Side-chain choices for an antibody Fv against a bacterial methyltransferase DNA-binding domain

The chemical problem at this site is that hydrophobic side chains, small hydroxyl groups and charges of both signs share one surface of helices and loops. A binder has to cover the nonpolar parts while compensating any polar group it takes away from water. The target is a bacterial methylated-DNA-[protein]-cysteine S-methyltransferase DNA binding domain-containing protein, possibly just one domain of it.

Target sequence: MLSFKERVYTIVSSIPRGEILTYKQVARLAGGPRAYRAVGNILHRHTVATLPCHRVIRSDGSIGGYQWGKQKKKRLLLKEGVKV

Starting Fv: VH: EVQLLESGGGLVQPGGSLRLSCAASGFTFDVNIMSWVRQAPGKGLEWVSSIIVTVGLTYYADSVKGRFTISRDNSKNTLYLQMNSLRAEDTAVYYCARPYSSEIDYKHAMDVWGQGTTVTVSS VL: QAVLTQPASLSASPGASASLTCTLRSGISVGRKSIYWYQQKPGSPPQYLLRYYSDSVKQQGSGVPSRFSGSKDASANAGILLISGLQSEDEADYYCMIARFLEAVFGGGTKLTVL

All structures and changes in binding here come from computation, with nothing measured at the bench. HC and LC mark the antibody's heavy and light chains, each numbered sequentially.

In the starting model, HC D105 forms salt bridges with target R17 and R55, and LC K33 pairs with target E19. HC V55, HC L57 and LC F101 supply much of the nonpolar contact. Each variant is compared with its parent, the best design up to that point.

1. LC Y53->K, in CDR-L2, is predicted to weaken binding. The parent's tyrosine hydrogen-bonds to the backbone of target E80, whereas the lysine variant cannot be placed on the target with confidence. A positive charge near a glutamate may look attractive, but target R17 is also close by. Repulsion from that arginine and loss of the ring are both plausible costs. Tyrosine stays.

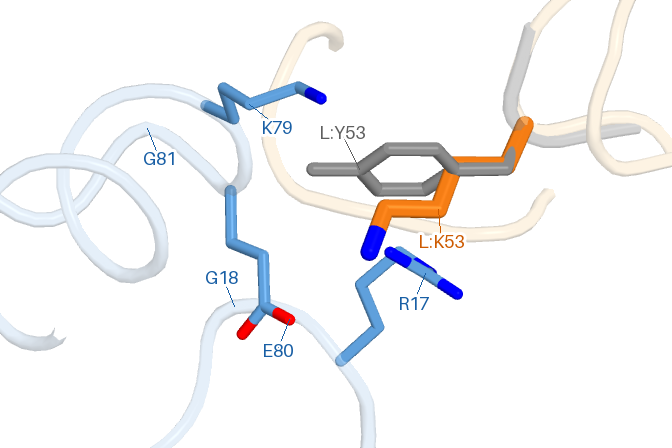
LC Y53->K, with the variant laid onto the parent's pose, showing the old side chain in gray, the new one in orange and target R17, G18, K79, E80 and G81 in blue. Throughout, dashed lines are the polar contacts of just the one model drawn; only those that persist from model to model count as bonds in the text.

2. LC V57->F, also in CDR-L2, ranks better. Both residues lie against target R17, but a phenyl ring offers a broad face suited to arginine's flat, charged end. CDR-H3 adjusts too: HC I104 gains contact with target S13 and P52, and HC K107 hydrogen-bonds to target S13, while HC Y106 leaves target S14. The benefit may come from the ring, that adjustment or both. This variant becomes the parent.

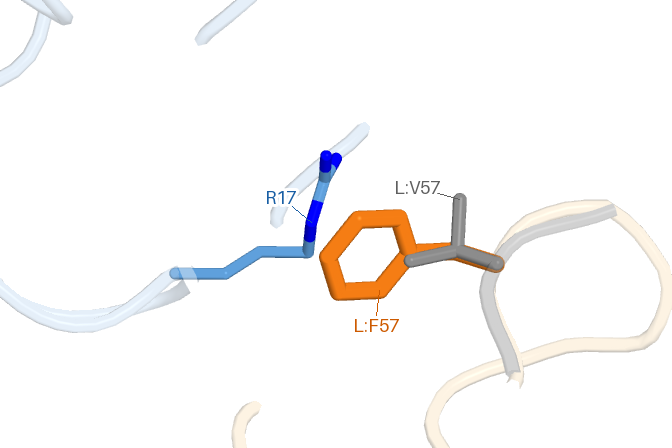
LC V57->F beside target R17.

3. HC H108->V, in CDR-H3, ranks far worse. Histidine rests against target S14 and P16 and hydrogen-bonds to the backbone of that serine. With valine, no reliable bound arrangement emerges. A short, branched hydrocarbon can supply neither the side-chain hydrogen bond nor the reach of the imidazole ring, which probably explains the size of the loss. Histidine is kept.

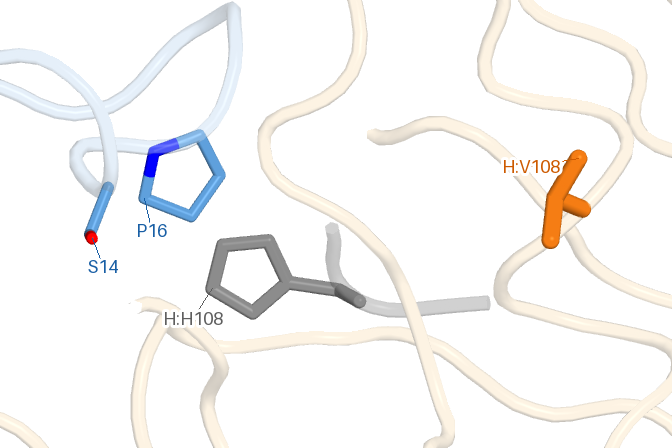
HC H108->V near target S14 and P16, with the variant superimposed on the parent's pose.

4. HC K107->L, one position earlier in the loop, is predicted to weaken binding greatly. Lysine lies along target S13 and donates a hydrogen bond to it, while the leucine complex is too uncertain to read contacts from. Leucine keeps some hydrocarbon bulk but has no polar tip, so it is likely a poor partner for this serine-lined stretch. The parent is unchanged.

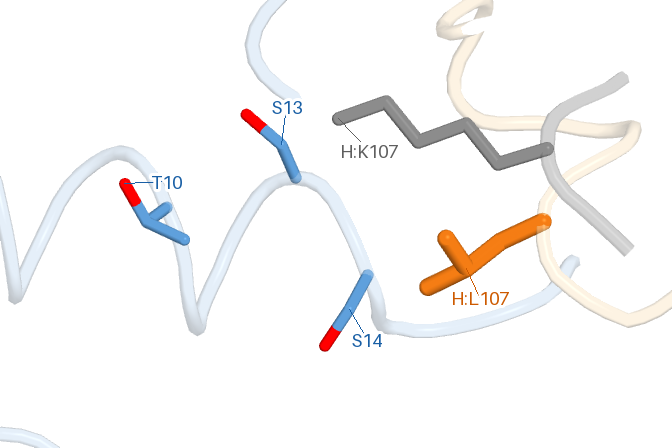
HC K107->L with target T10, S13 and S14.

5. With HC I33->S in CDR-H1, the design ranks far worse. Isoleucine only grazes target S14, yet the serine variant has no dependable placement on the target. So faint a contact does not explain the result. One possibility is that isoleucine supports the neighbouring binding loops in a way that a small polar residue cannot. The substitution is dropped.

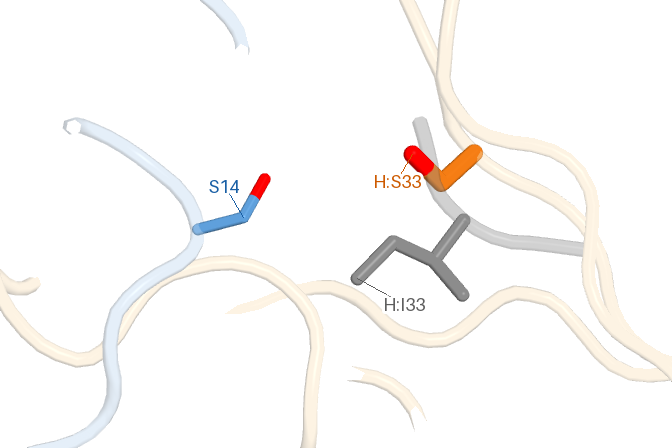
HC I33->S next to target S14.

6. LC F101->W, in CDR-L3, sharply weakens predicted binding. Phenylalanine sits against target I11, S14, I15, L21 and L29, a largely hydrophobic patch. Tryptophan is aromatic too, but the model finds no convincing complex for it. The likely reading is that the phenyl ring already fills the available space and the larger indole does not fit. Phenylalanine remains.

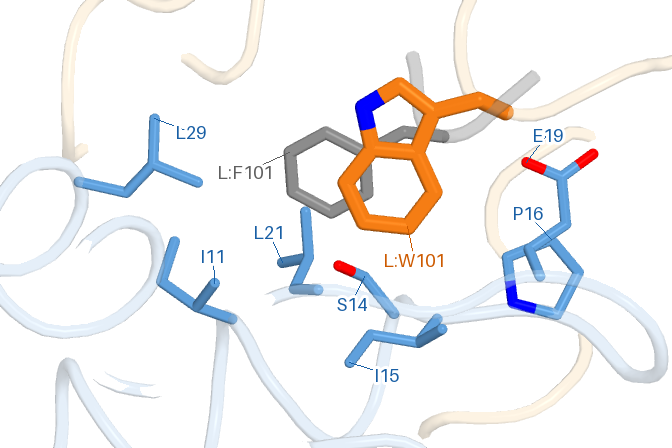
LC F101->W among target I11, S14, I15, P16, E19, L21 and L29.

7. LC R32->L, in CDR-L1, ranks worse. Arginine contacts target G18 and G81 and hydrogen-bonds to the G18 backbone. Leucine keeps only the contact with target G81, and the salt bridge from HC D105 to target R17 also disappears. Glycines leave their backbone accessible, so a long hydrogen-bond donor seems to suit this spot better than a hydrophobe. Arginine is retained.

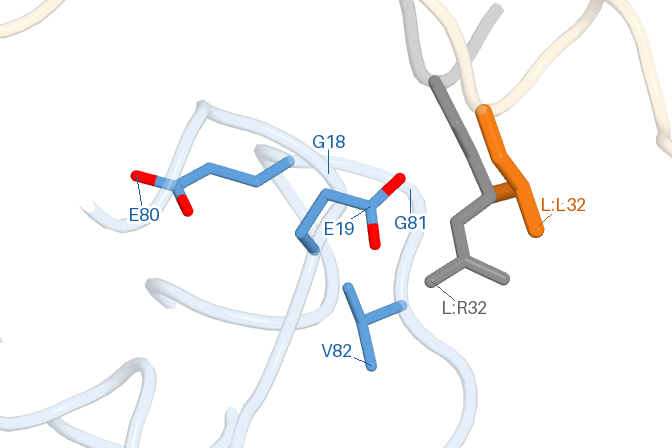
LC R32->L with target G18, E19, E80, G81 and V82.

8. HC I104->P, in CDR-H3, is predicted to strengthen binding. Proline touches target S13, T50 and P52, just as isoleucine does, and nearby HC K107 gains contact with target S14. Since the partners at the substituted position are the same, the gain may be conformational. Proline restricts the backbone and could hold the loop closer to its bound shape. It joins LC F57 in the new parent.

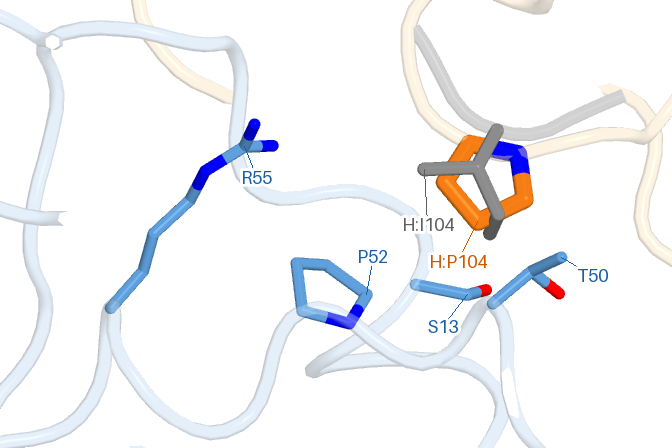
HC I104->P with target S13, T50, P52 and R55.

9. LC F57->H ranks worse than that parent. Histidine stays against target R17 and even adds a hydrogen bond to it, but HC P104 loses contact with target S13 and T50. A hydrogen bond at a protein surface often gains little, because it replaces bonds to water. Here it apparently fails to make up for the phenyl ring and the lost CDR-H3 packing, so phenylalanine stays.

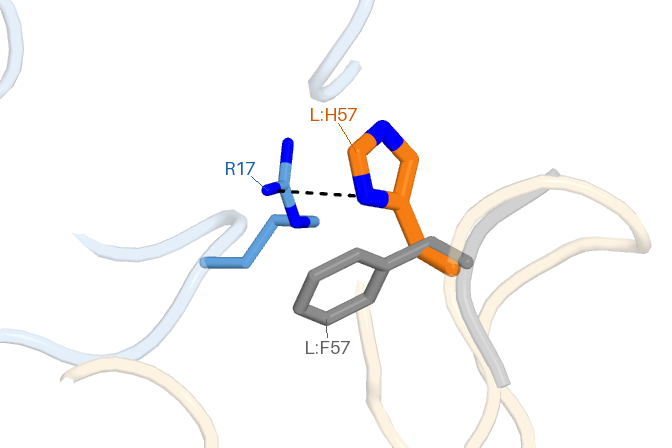
LC F57->H beside target R17.

10. LC Y53->F strengthens predicted binding. In the current parent, tyrosine leans on target R17 and hydrogen-bonds to the backbone of target E80. Phenylalanine gives up that bond and packs against both residues. The side chains differ only by a hydroxyl, which suggests that the ring does the useful work and that the hydroxyl costs more to desolvate or accommodate than it returns. The substitution is carried forward.

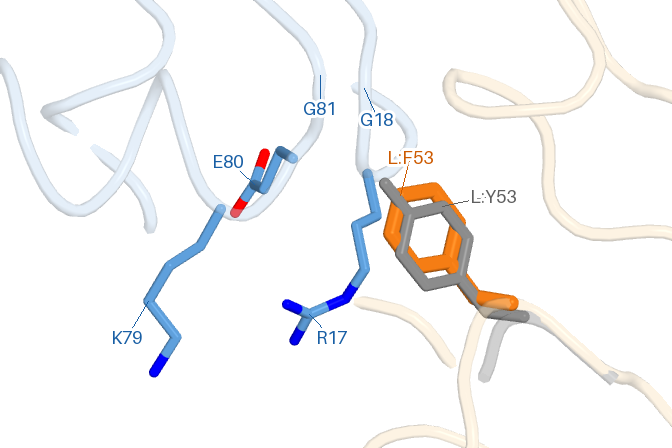
LC Y53->F with target R17, G18, K79, E80 and G81.

11. At the same position, LC F53->Q ranks worse. Glutamine touches target R17 and hydrogen-bonds to it, but no longer contacts target E80. Meanwhile HC D105 loses its packing and salt bridge with target R17, and HC K107 loses a hydrogen bond to target S14. Glutamine may be drawing the arginine away from a better partner. Taken with the lysine and tyrosine results, this points to a preference for a nonpolar ring, and the parent keeps it.

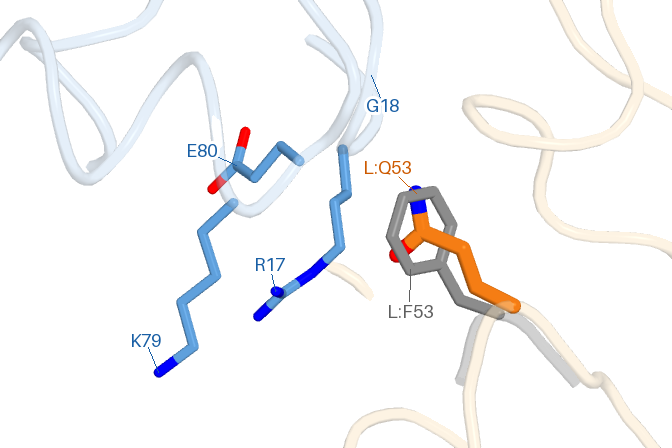
LC F53->Q with target R17, G18, K79 and E80.

12. HC V55->R, in CDR-H2, is predicted to weaken binding by a wide margin. Valine fits against target R7 and T10 on a helix. The new arginine contacts target L2 and T10 instead, perhaps displaced by its bulk or by the like charge of target R7. CDR-H3 suffers as well: HC D105 stops packing against target R17, and HC K107 loses its packing with target S13 and its hydrogen bond to target S14. Valine is kept.

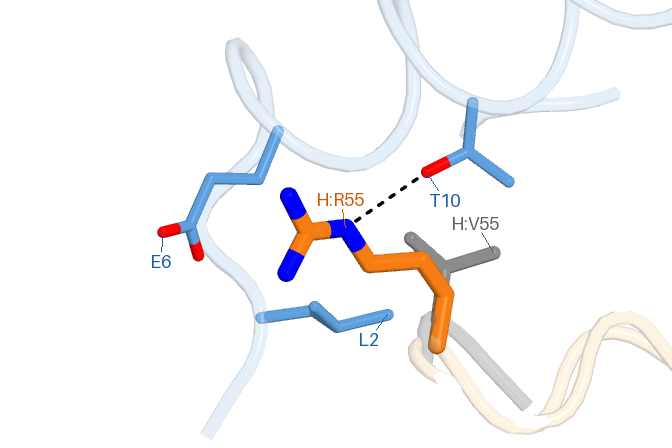
HC V55->R near target L2, E6 and T10, with the parent laid onto the variant's pose.

13. HC L57->V, also in CDR-H2, ranks about the same. Leucine contacts target L29, and valine contacts both target I11 and L29. Either aliphatic side chain seems adequate for this part of the hydrophobic patch, and touching an extra residue brings no clear advantage. The parent continues with leucine.

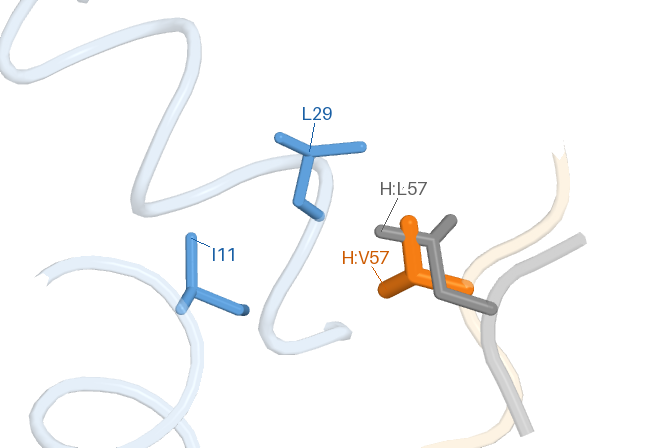
HC L57->V with target I11 and L29.

14. HC K107->W is predicted to weaken binding. By now lysine both packs against and hydrogen-bonds to target S13 and S14. Tryptophan spreads over target T10, S13 and S14 without those bonds, and HC P104 loses touch with target S13. As with leucine earlier, hydrophobic surface appears unable to replace a flexible donor that can reach the serines. Lysine stays.

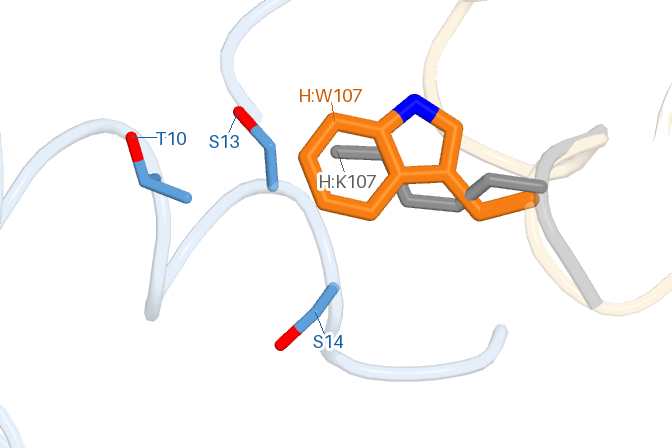
HC K107->W with target T10, S13 and S14.

15. HC I33->D ranks far worse. Isoleucine's glancing contact with target S14 gives way to an aspartate with no consistent target partner, and HC K107 no longer packs against target S13 and S14. Serine and aspartate both do badly here, which fits an indirect, hydrophobic supporting role for isoleucine, although the contacts do not establish one. The parent stands.

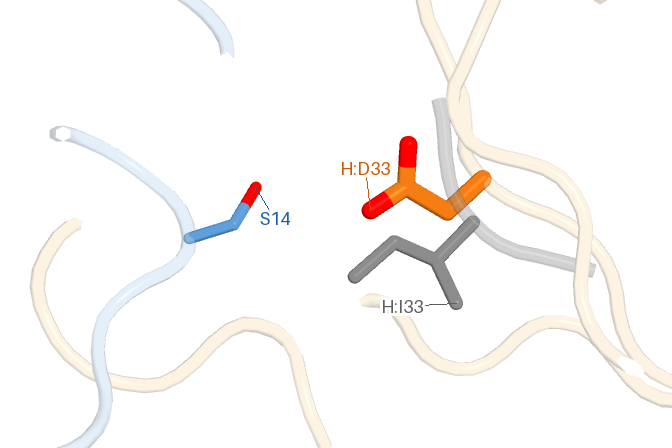
HC I33->D next to target S14.

The best design overall is variant 10, which carries LC V57->F, HC I104->P and LC Y53->F. It ranks far better than the start, and its interface is predicted with confidence.

Final Fv: VH: EVQLLESGGGLVQPGGSLRLSCAASGFTFDVNIMSWVRQAPGKGLEWVSSIIVTVGLTYYADSVKGRFTISRDNSKNTLYLQMNSLRAEDTAVYYCARPYSSEPDYKHAMDVWGQGTTVTVSS VL: QAVLTQPASLSASPGASASLTCTLRSGISVGRKSIYWYQQKPGSPPQYLLRYFSDSFKQQGSGVPSRFSGSKDASANAGILLISGLQSEDEADYYCMIARFLEAVFGGGTKLTVL

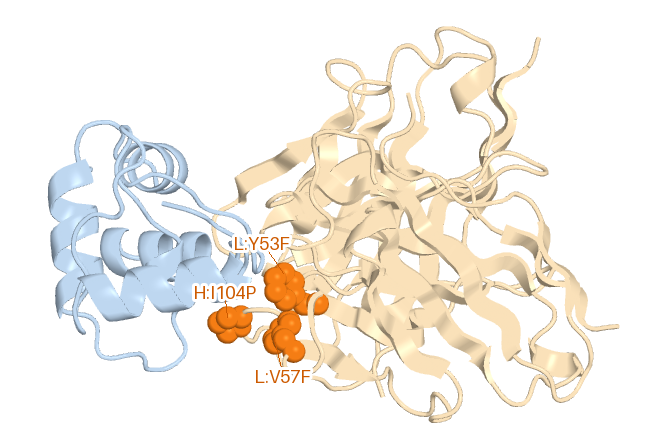
The whole final complex, with the target in pale blue, the Fv in pale orange and the side chains that differ from the start as orange spheres.

For this target, the predictions favor polar contacts from CDR-H3 to the stretch around target S13 and S14. That means a long donor at HC K107 and a hydrogen-bonding ring at HC H108, with proline at HC 104 resting against target S13 and P52. Around target R17, they favor plain phenyl rings at LC 53 and LC 57, while LC R32 reaches the backbone of neighbouring target G18. The salt bridges from HC D105 to target R17 and R55, and from LC K33 to target E19, persist in the final model, though no variant tests them directly.

On the hydrophobic patch, the preferred residues are phenylalanine at LC 101 and either leucine or valine at HC 57. A compact nonpolar residue suits HC 55, and isoleucine is favored at HC 33 despite hardly meeting the target. The predictions argue against hydrophobic replacements for the donors at HC 107, HC 108 and LC 32, a larger ring at LC 101, a positive charge at HC 55 or LC 53, and a small polar or acidic residue at HC 33. They also disfavor trading either CDR-L2 phenyl ring for a hydrogen bond to target R17.